Client: An isoleucine on a strand, with a phenylalanine beside it and acidic residues nearby, marks this site on the Aspergillus glycine cleavage system H protein. The target sequence is: MAAVARCVPRFASRILSPKLPIARMSPAMGFPRGSIRSFSQSAFLQAKKYTESHEWVELADNGKTAKVGITAYAAQSLGDVIFVELPEAGLEVAAGEPVGAVESVKSASDVLSPVSGTVVKGNTLLDDKAKAINESPEGDAWIAEIEVSDPAELDGLLDPETYNEQNHE

The starting 65-residue minibinder is: QINLIETMRELRKFTPLLKMLKYYLQEAKKRGDKETYEIVLEIAQIVYKKIYKLKKLIKKIIKNQ

In silico complex, binder last:
């Protein structure tokens, strides 16, 4: 089962009210998590979104940038990775446009951006260690960081459960 | 000056090499020859990098014409 693709943070085991004296509801706390109990993990935090073409995107805590990579399913289908074509900083992409590519022993695949925006940087770890795609595709081996121009696009993407149901292997 | 034709000739040299290296990688993996696999993988990465640079140069030359 692709639990990694369905993985939500362990937010479901939230701590019960004993920590009520935590953070007071300062207006700025909504995003950076000021209050532990009333805050507890919101769906907008850390939840990955997925595409039909097997990319993931995860919005950063700043709410402005997101990391993009390929799913564990896609990485397994590709097999051993030879090279990752990273985007240059400043590249503007629309949702569905290529932001990178992955070349493997068996095949190659474009990485399509799940969101519109401007590339902040590619993950230079992959210049030195392309096999990180195989080892941690949805973790350390993110491919591009994008400054998101239209956050509403995230609402149209697949949540982890829906993606996993479509690709349960 | 380096031109489109010479760049395409270089790309034609390396593209079949990469295909052969990928085949060799798959065969080494089937037989469990990890040493050969790792050596050939490094070579394939170098060859792919050259192919990628040539493709980018071709795109740049075409844009300028």
């Amino acid at each position: 089962m692709a639990a990694v693709a369905r993985c939500v943070p362990r937010f479901a085991s939230r701590i019960l009210s004993p920590k009520l004296p935590i953070a007071r509801m300062s207006p700025a706390m909504g995003f950076p998590r000021g209050s532990i109990r009333s805050f507890s993990q919101s769906a907008f935090l850390q939840a990955k979104k997925y595409t039909e073409s097997h990319e993931w995107v995860e919005l950063a805590d700043n709410g402005k940038t997101a990391k993009v990579g390929i799913t564990a399913y896609a990485a397994q289908s590709l097999g051993d990775v030879i090279f990752v074509e990273l985007p240059e900083a400043g590249l503007e992409v629309a949702a569905g446009e290529p932001v990178g590519a992955v070349e493997s022993v068996k095949s190659a695949s474009d990485v399509l951006s799940p969101v519109s925006g401007t590339v902040v940087k590619g993950n230079t770890l992959l210049d030195d260690k392309a096999k990180a795609i195989n080892e941690s595709p949805e973790g350390d081996a993110w491919i591009a960081e994008i400054e998101v121009s239209d956050p509403a696009e995230l609402d149209g993407l697949l949540d982890p459960e829906t993606y996993n149901e479509q690709n349960h292997e | 000056q380096i031109n489109l034709i010479e760049t395409m000739r270089e790309l034609r040299k390396f593209t079949p090499l990469l295909k052969m290296l990928k085949y060799y990688l798959q065969e080494a993996k089937k037989r469990g020859d990890k040493e050969t696999y790792e050596i050939v993988l490094e070579i394939a990465q170098i060859v792919y990098k050259k192919i990628y640079k040539l493709k980018k140069l071709i795109k740049k030359i075409i844009k300028n014409q």

Consultant: Two binder helices face target I82, F83 and the loop around V105, with D80, E85 and E103 offering negative charges. Every structure and outcome here is computed, and none has been checked by experiment. Each variant is compared with the reference, the best design so far.

Client: What does Q45E do? Binder Q45, on the second helix, lies against target I82 and hydrogen-bonds to its backbone.

Consultant: It ranks worse. Glutamate still touches I82 but loses the hydrogen bond, probably because it cannot donate one as the amide can.

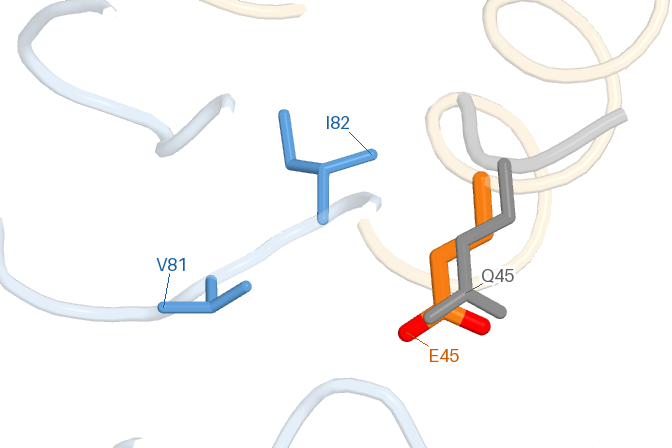
Q45E near target V81 and I82, with the old side chain gray, the new one orange and target residues blue. These views use one predicted model apiece and draw its polar contacts as dashes; a bond that most other predictions lack is treated as absent in the text.

Client: And Y37E with Q45M? Binder Y37, also on the second helix, rests on target D80 and hydrogen-bonds to it, while Q45 holds I82.

Consultant: The calculation strongly disfavors the pair and finds no reliable pose. Both hydrogen-bonding groups are gone, and E37 may repel D80, but the blame cannot be divided.

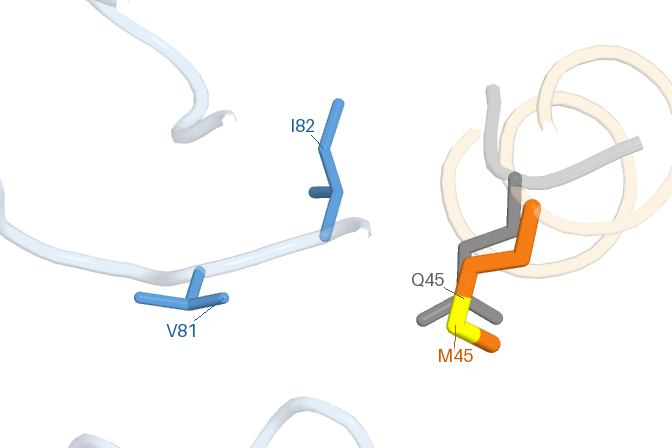
Q45M beside target V81 and I82.

Client: How about L41F? This second-helix leucine only grazes target V81 and I82.

Consultant: Predicted binding is improved, and the variant becomes the reference. F41 lies against target D80, I82, V105 and K131, so the broad ring seems to fill space that leucine leaves open.

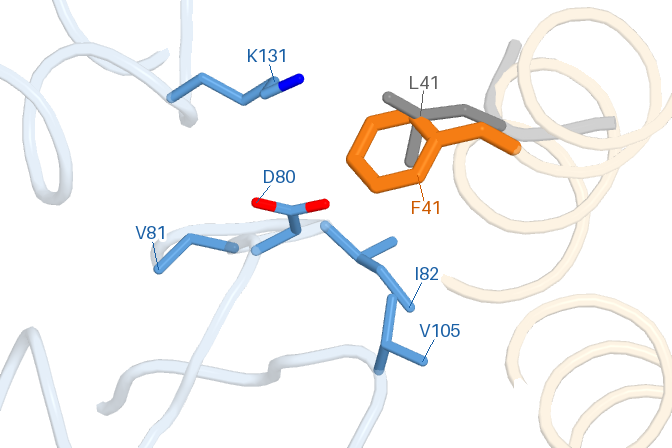
L41F among target D80, V81, I82, V105 and K131.

Client: What about K22Q? On the first helix, K22 touches target I82 and V105, forms a salt bridge with E103 and hydrogen-bonds to the S104 backbone.

Consultant: It is predicted to impair binding. Glutamine keeps only the S104 bond, and binder Y48 loses its hydrogen bond to target E85. Lysine's charge and long hydrocarbon stem probably both matter.

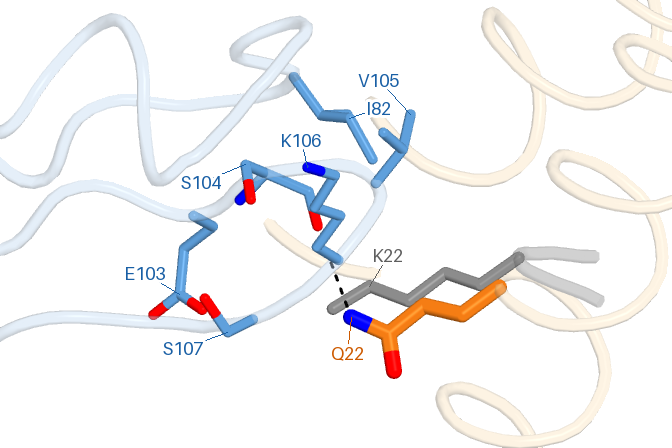
K22Q with target I82, E103, S104 and V105.

Client: Binder Q26, a turn along, just brushes target V105. What happens with Q26Y?

Consultant: Predicted binding is essentially unchanged, so Q26 stays. The tyrosine finds no lasting partner, which suggests that bulk adds little here.

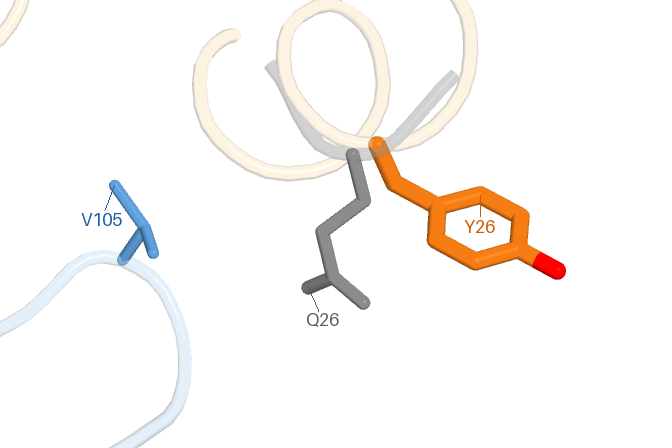
Q26Y near target V105.

Client: Suppose Q26E comes with F41L, changing that light V105 contact and the ring against D80, I82, V105 and K131.

Consultant: That ranks far worse. E26 leans on V105, but L41 hardly reaches I82 and V105. Losing the ring is a likely cause, given the earlier comparison, though the added negative charge may contribute.

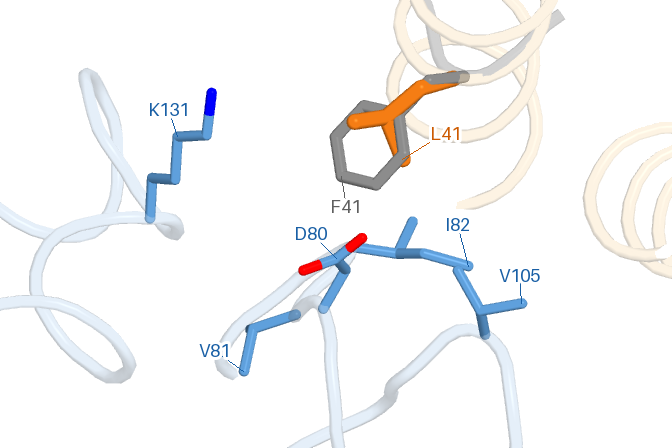
F41L among target D80, V81, I82, V105 and K131.

Client: And L25M with K29R? On the first helix, L25 touches target V105 and K29 forms a salt bridge with D80.

Consultant: The pair is predicted to be harmless but no advance, and the reference stands. M25 and R29 make the same contacts, presumably because each keeps its predecessor's character.

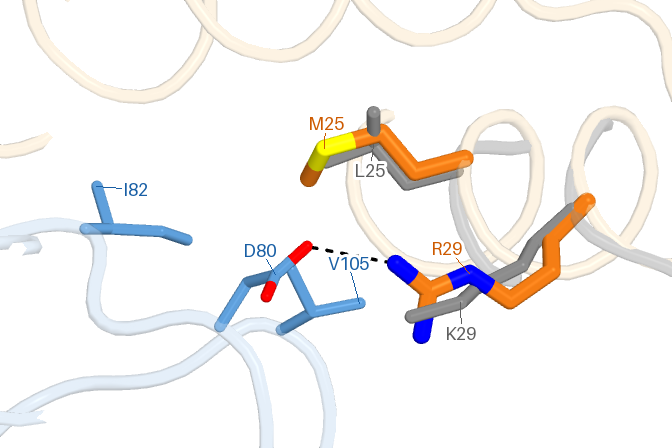
L25M and K29R near target D80, I82 and V105, with the old binder laid onto the new pose.

Client: What does F41H do to the position touching D80, I82, V105 and K131?

Consultant: Predicted binding is sharply reduced. Histidine hydrogen-bonds to the target V81 backbone and still touches K131, which gains a salt bridge with binder E38. But it gives up D80, I82 and V105, suggesting that a smaller, polar ring cannot replace the nonpolar coverage.

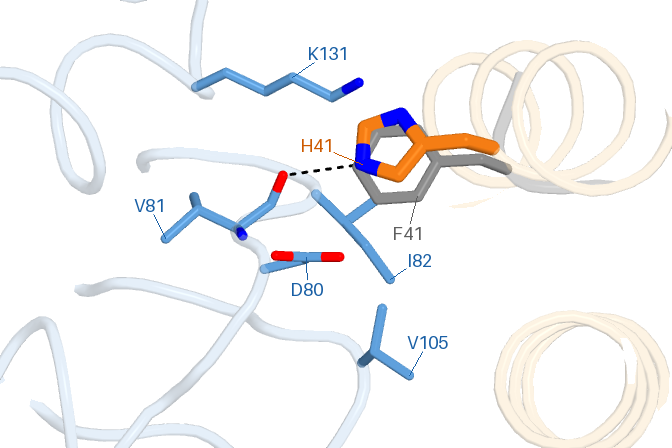
F41H among target D80, V81, I82, V105 and K131.

Client: How do K29A and Y37F fare together? Both old residues engage target D80, by a salt bridge and a hydrogen bond respectively.

Consultant: They are disfavored by the calculation. A29 makes no stable contact, F37 settles against V105, and F41 also leaves D80. Stripping that aspartate of partners probably costs, although neither mutation is isolated.

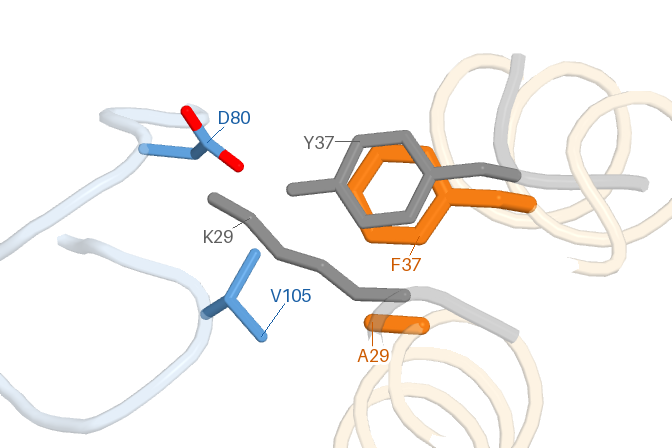
Y37F and K29A near target D80 and V105.

Client: What about K22L with Y37K? K22 engages target I82, E103, S104 and V105, and Y37 bonds to D80.

Consultant: The combination is predicted to be very harmful, with no trustworthy pose. Leucine cannot make K22's polar links, which may explain it, but Y37K could be responsible too.

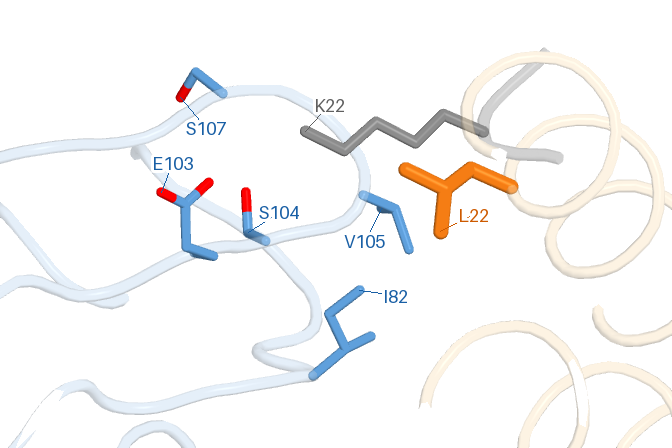
K22L with target I82, E103, S104 and V105.

Client: Binder A44, on the second helix, sits at the edge of contact with target I82. What does A44H give?

Consultant: It ranks much worse, and the complex has no dependable arrangement. There may be room for only a small side chain here.

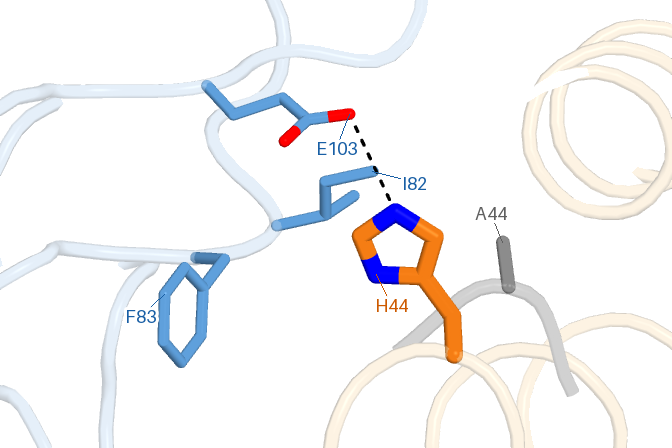
A44H near target I82, F83 and E103.

Client: And Q45R, at the glutamine that touches I82 and bonds to its backbone?

Consultant: Predicted binding is reduced. Arginine only skims target I82 and D127, and the salt bridge from binder K22 to E103 disappears. Since glutamate also falls short, glutamine's size and neutral amide seem a better fit than either charge.

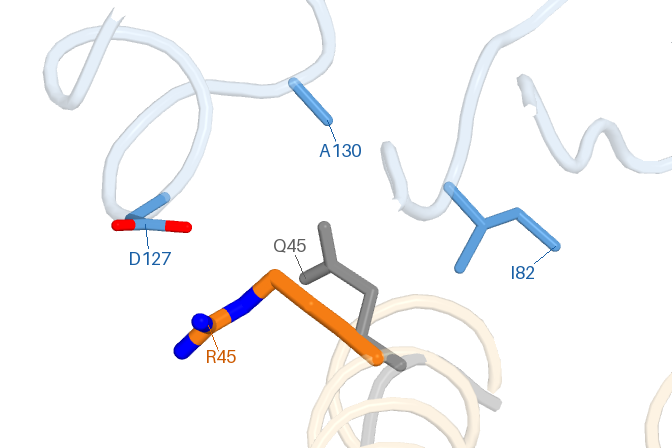
Q45R near target I82, D127 and A130.

Client: What of I46L with Y48G, both on the second helix? I46 has no regular target contact, while Y48 touches F83, E85 and E103 and hydrogen-bonds to E85.

Consultant: The calculation favors this variant, and both mutations enter the reference. L46 stays clear of the target and G48 scarcely meets F83. Binder L18 now reaches F83 and E103 and Q26 bonds to the V105 backbone, while K49 leaves F83. Removing the tyrosine may let the first helix settle closer, but neither mutation can be credited alone.

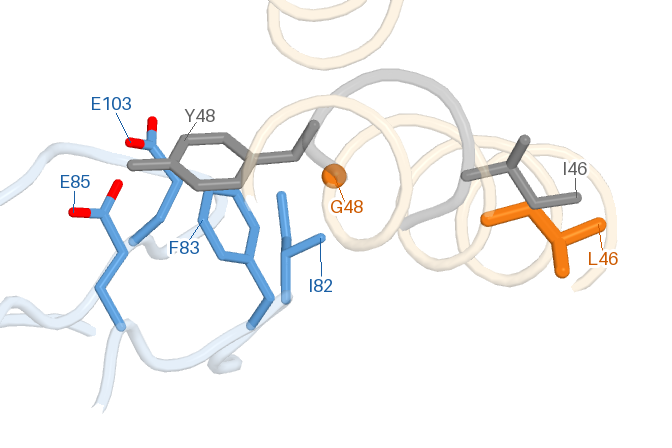
Y48G and I46L, shown with target I82, F83, E85 and E103.

Client: Near the end of the second helix, K60 has no consistent partner on the target. What does K60R do?

Consultant: It ranks about the same and is not kept. R60 forms a salt bridge with target E88 as binder K56 loses its own, apparently an even trade.

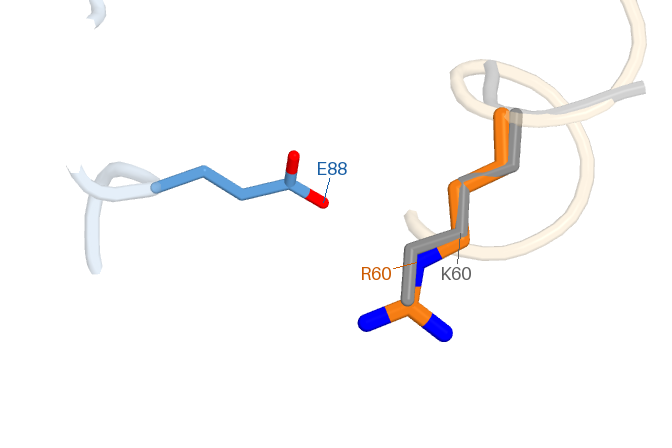
K60R near target E88.

Client: And K22L with F41V? K22 contacts target I82, E103, S104 and V105, and F41 now spans D80, V81, I82, V105 and K131.

Consultant: This is predicted to impair binding severely, and no convincing pose emerges. Both the charge and the ring are lost, so either or both could account for it.

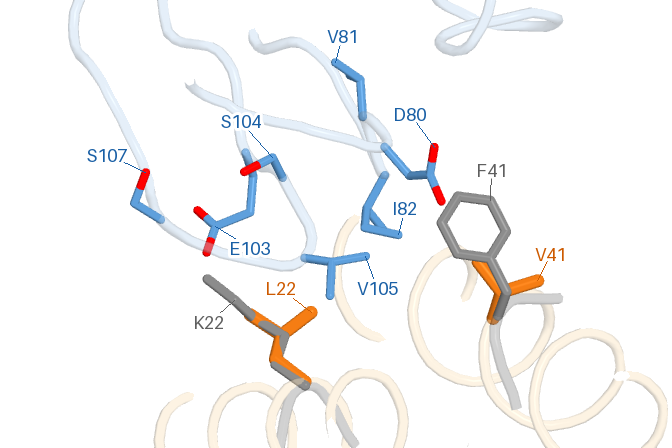
K22L and F41V with target D80, I82, E103 and V105.

Client: How about Y52L? This second-helix tyrosine touches target F83 and E85 and hydrogen-bonds to the L86 backbone.

Consultant: It is predicted to be helpful and joins the reference. Leucine keeps the F83 and E85 contacts without the hydrogen bond, and binder K59 gains a salt bridge with E85. The smaller side chain may cover F83 well enough while giving lysine access to the acid.

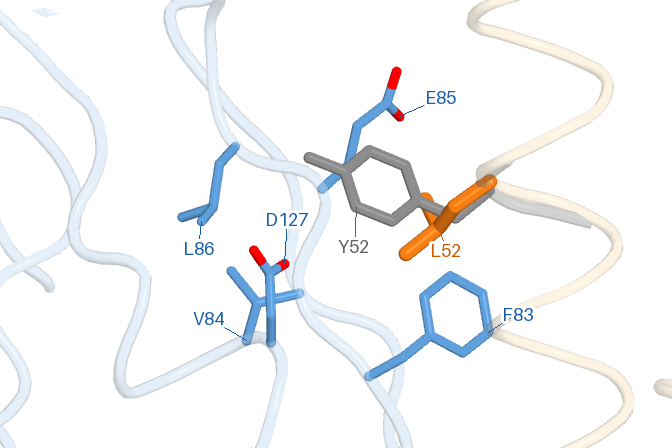
Y52L near target F83, E85 and L86.

Client: What about F14Q with Q26M, on the first helix? F14 makes no persistent target contact, and Q26 bonds to the V105 backbone.

Consultant: Predicted binding is about unchanged, so neither is kept. Q14 stays away from the target and M26 only brushes V105, suggesting that the lost bond is not essential.

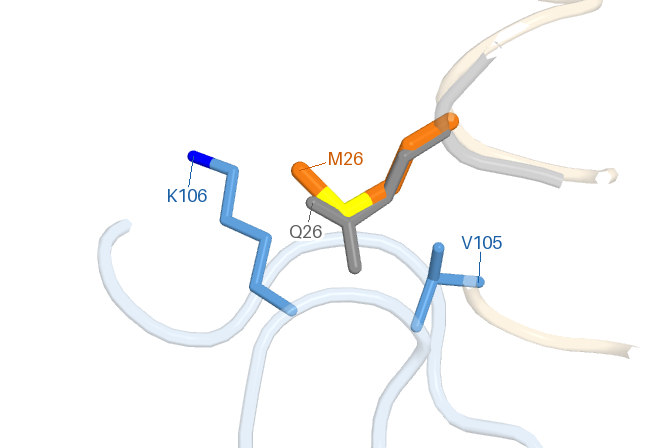
Q26M near target V105 and K106.

Client: Which design is best overall?

Consultant: The one carrying L41F, I46L, Y48G and Y52L. It ranks far better than the start, and its predicted interface is confident. Its sequence is: QINLIETMRELRKFTPLLKMLKYYLQEAKKRGDKETYEIVFEIAQLVGKKILKLKKLIKKIIKNQ

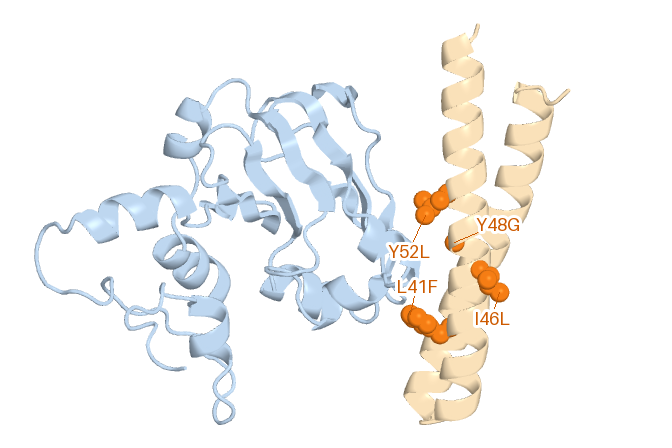
The final complex, with the target pale blue, the binder pale orange and side chains that differ from the start as orange spheres.

Client: So what does this target want from a binder?

Consultant: The predictions favor nonpolar cover for target I82, F83 and V105. That means phenylalanine at binder position 41 and leucine at 52, supported by L18 and L25, with a small residue at 44. Glutamine is preferred at 45, although its backbone bond is absent from the final model. Glycine at 48 is favored in company with L46.

Around that core, they favor positive charges and hydrogen-bond donors: binder K22 for target E103 and S104, K29 and Y37 for D80, K55 and K59 for E85, and K56 for E88. Positions 14, 26 and 60 look more tolerant, as do conservative changes at 25 and 29. The changes to avoid are a smaller or polar residue at 41, bulk at 44, a charge at 45, losing the lysine at 22, and removing D80's polar partners together.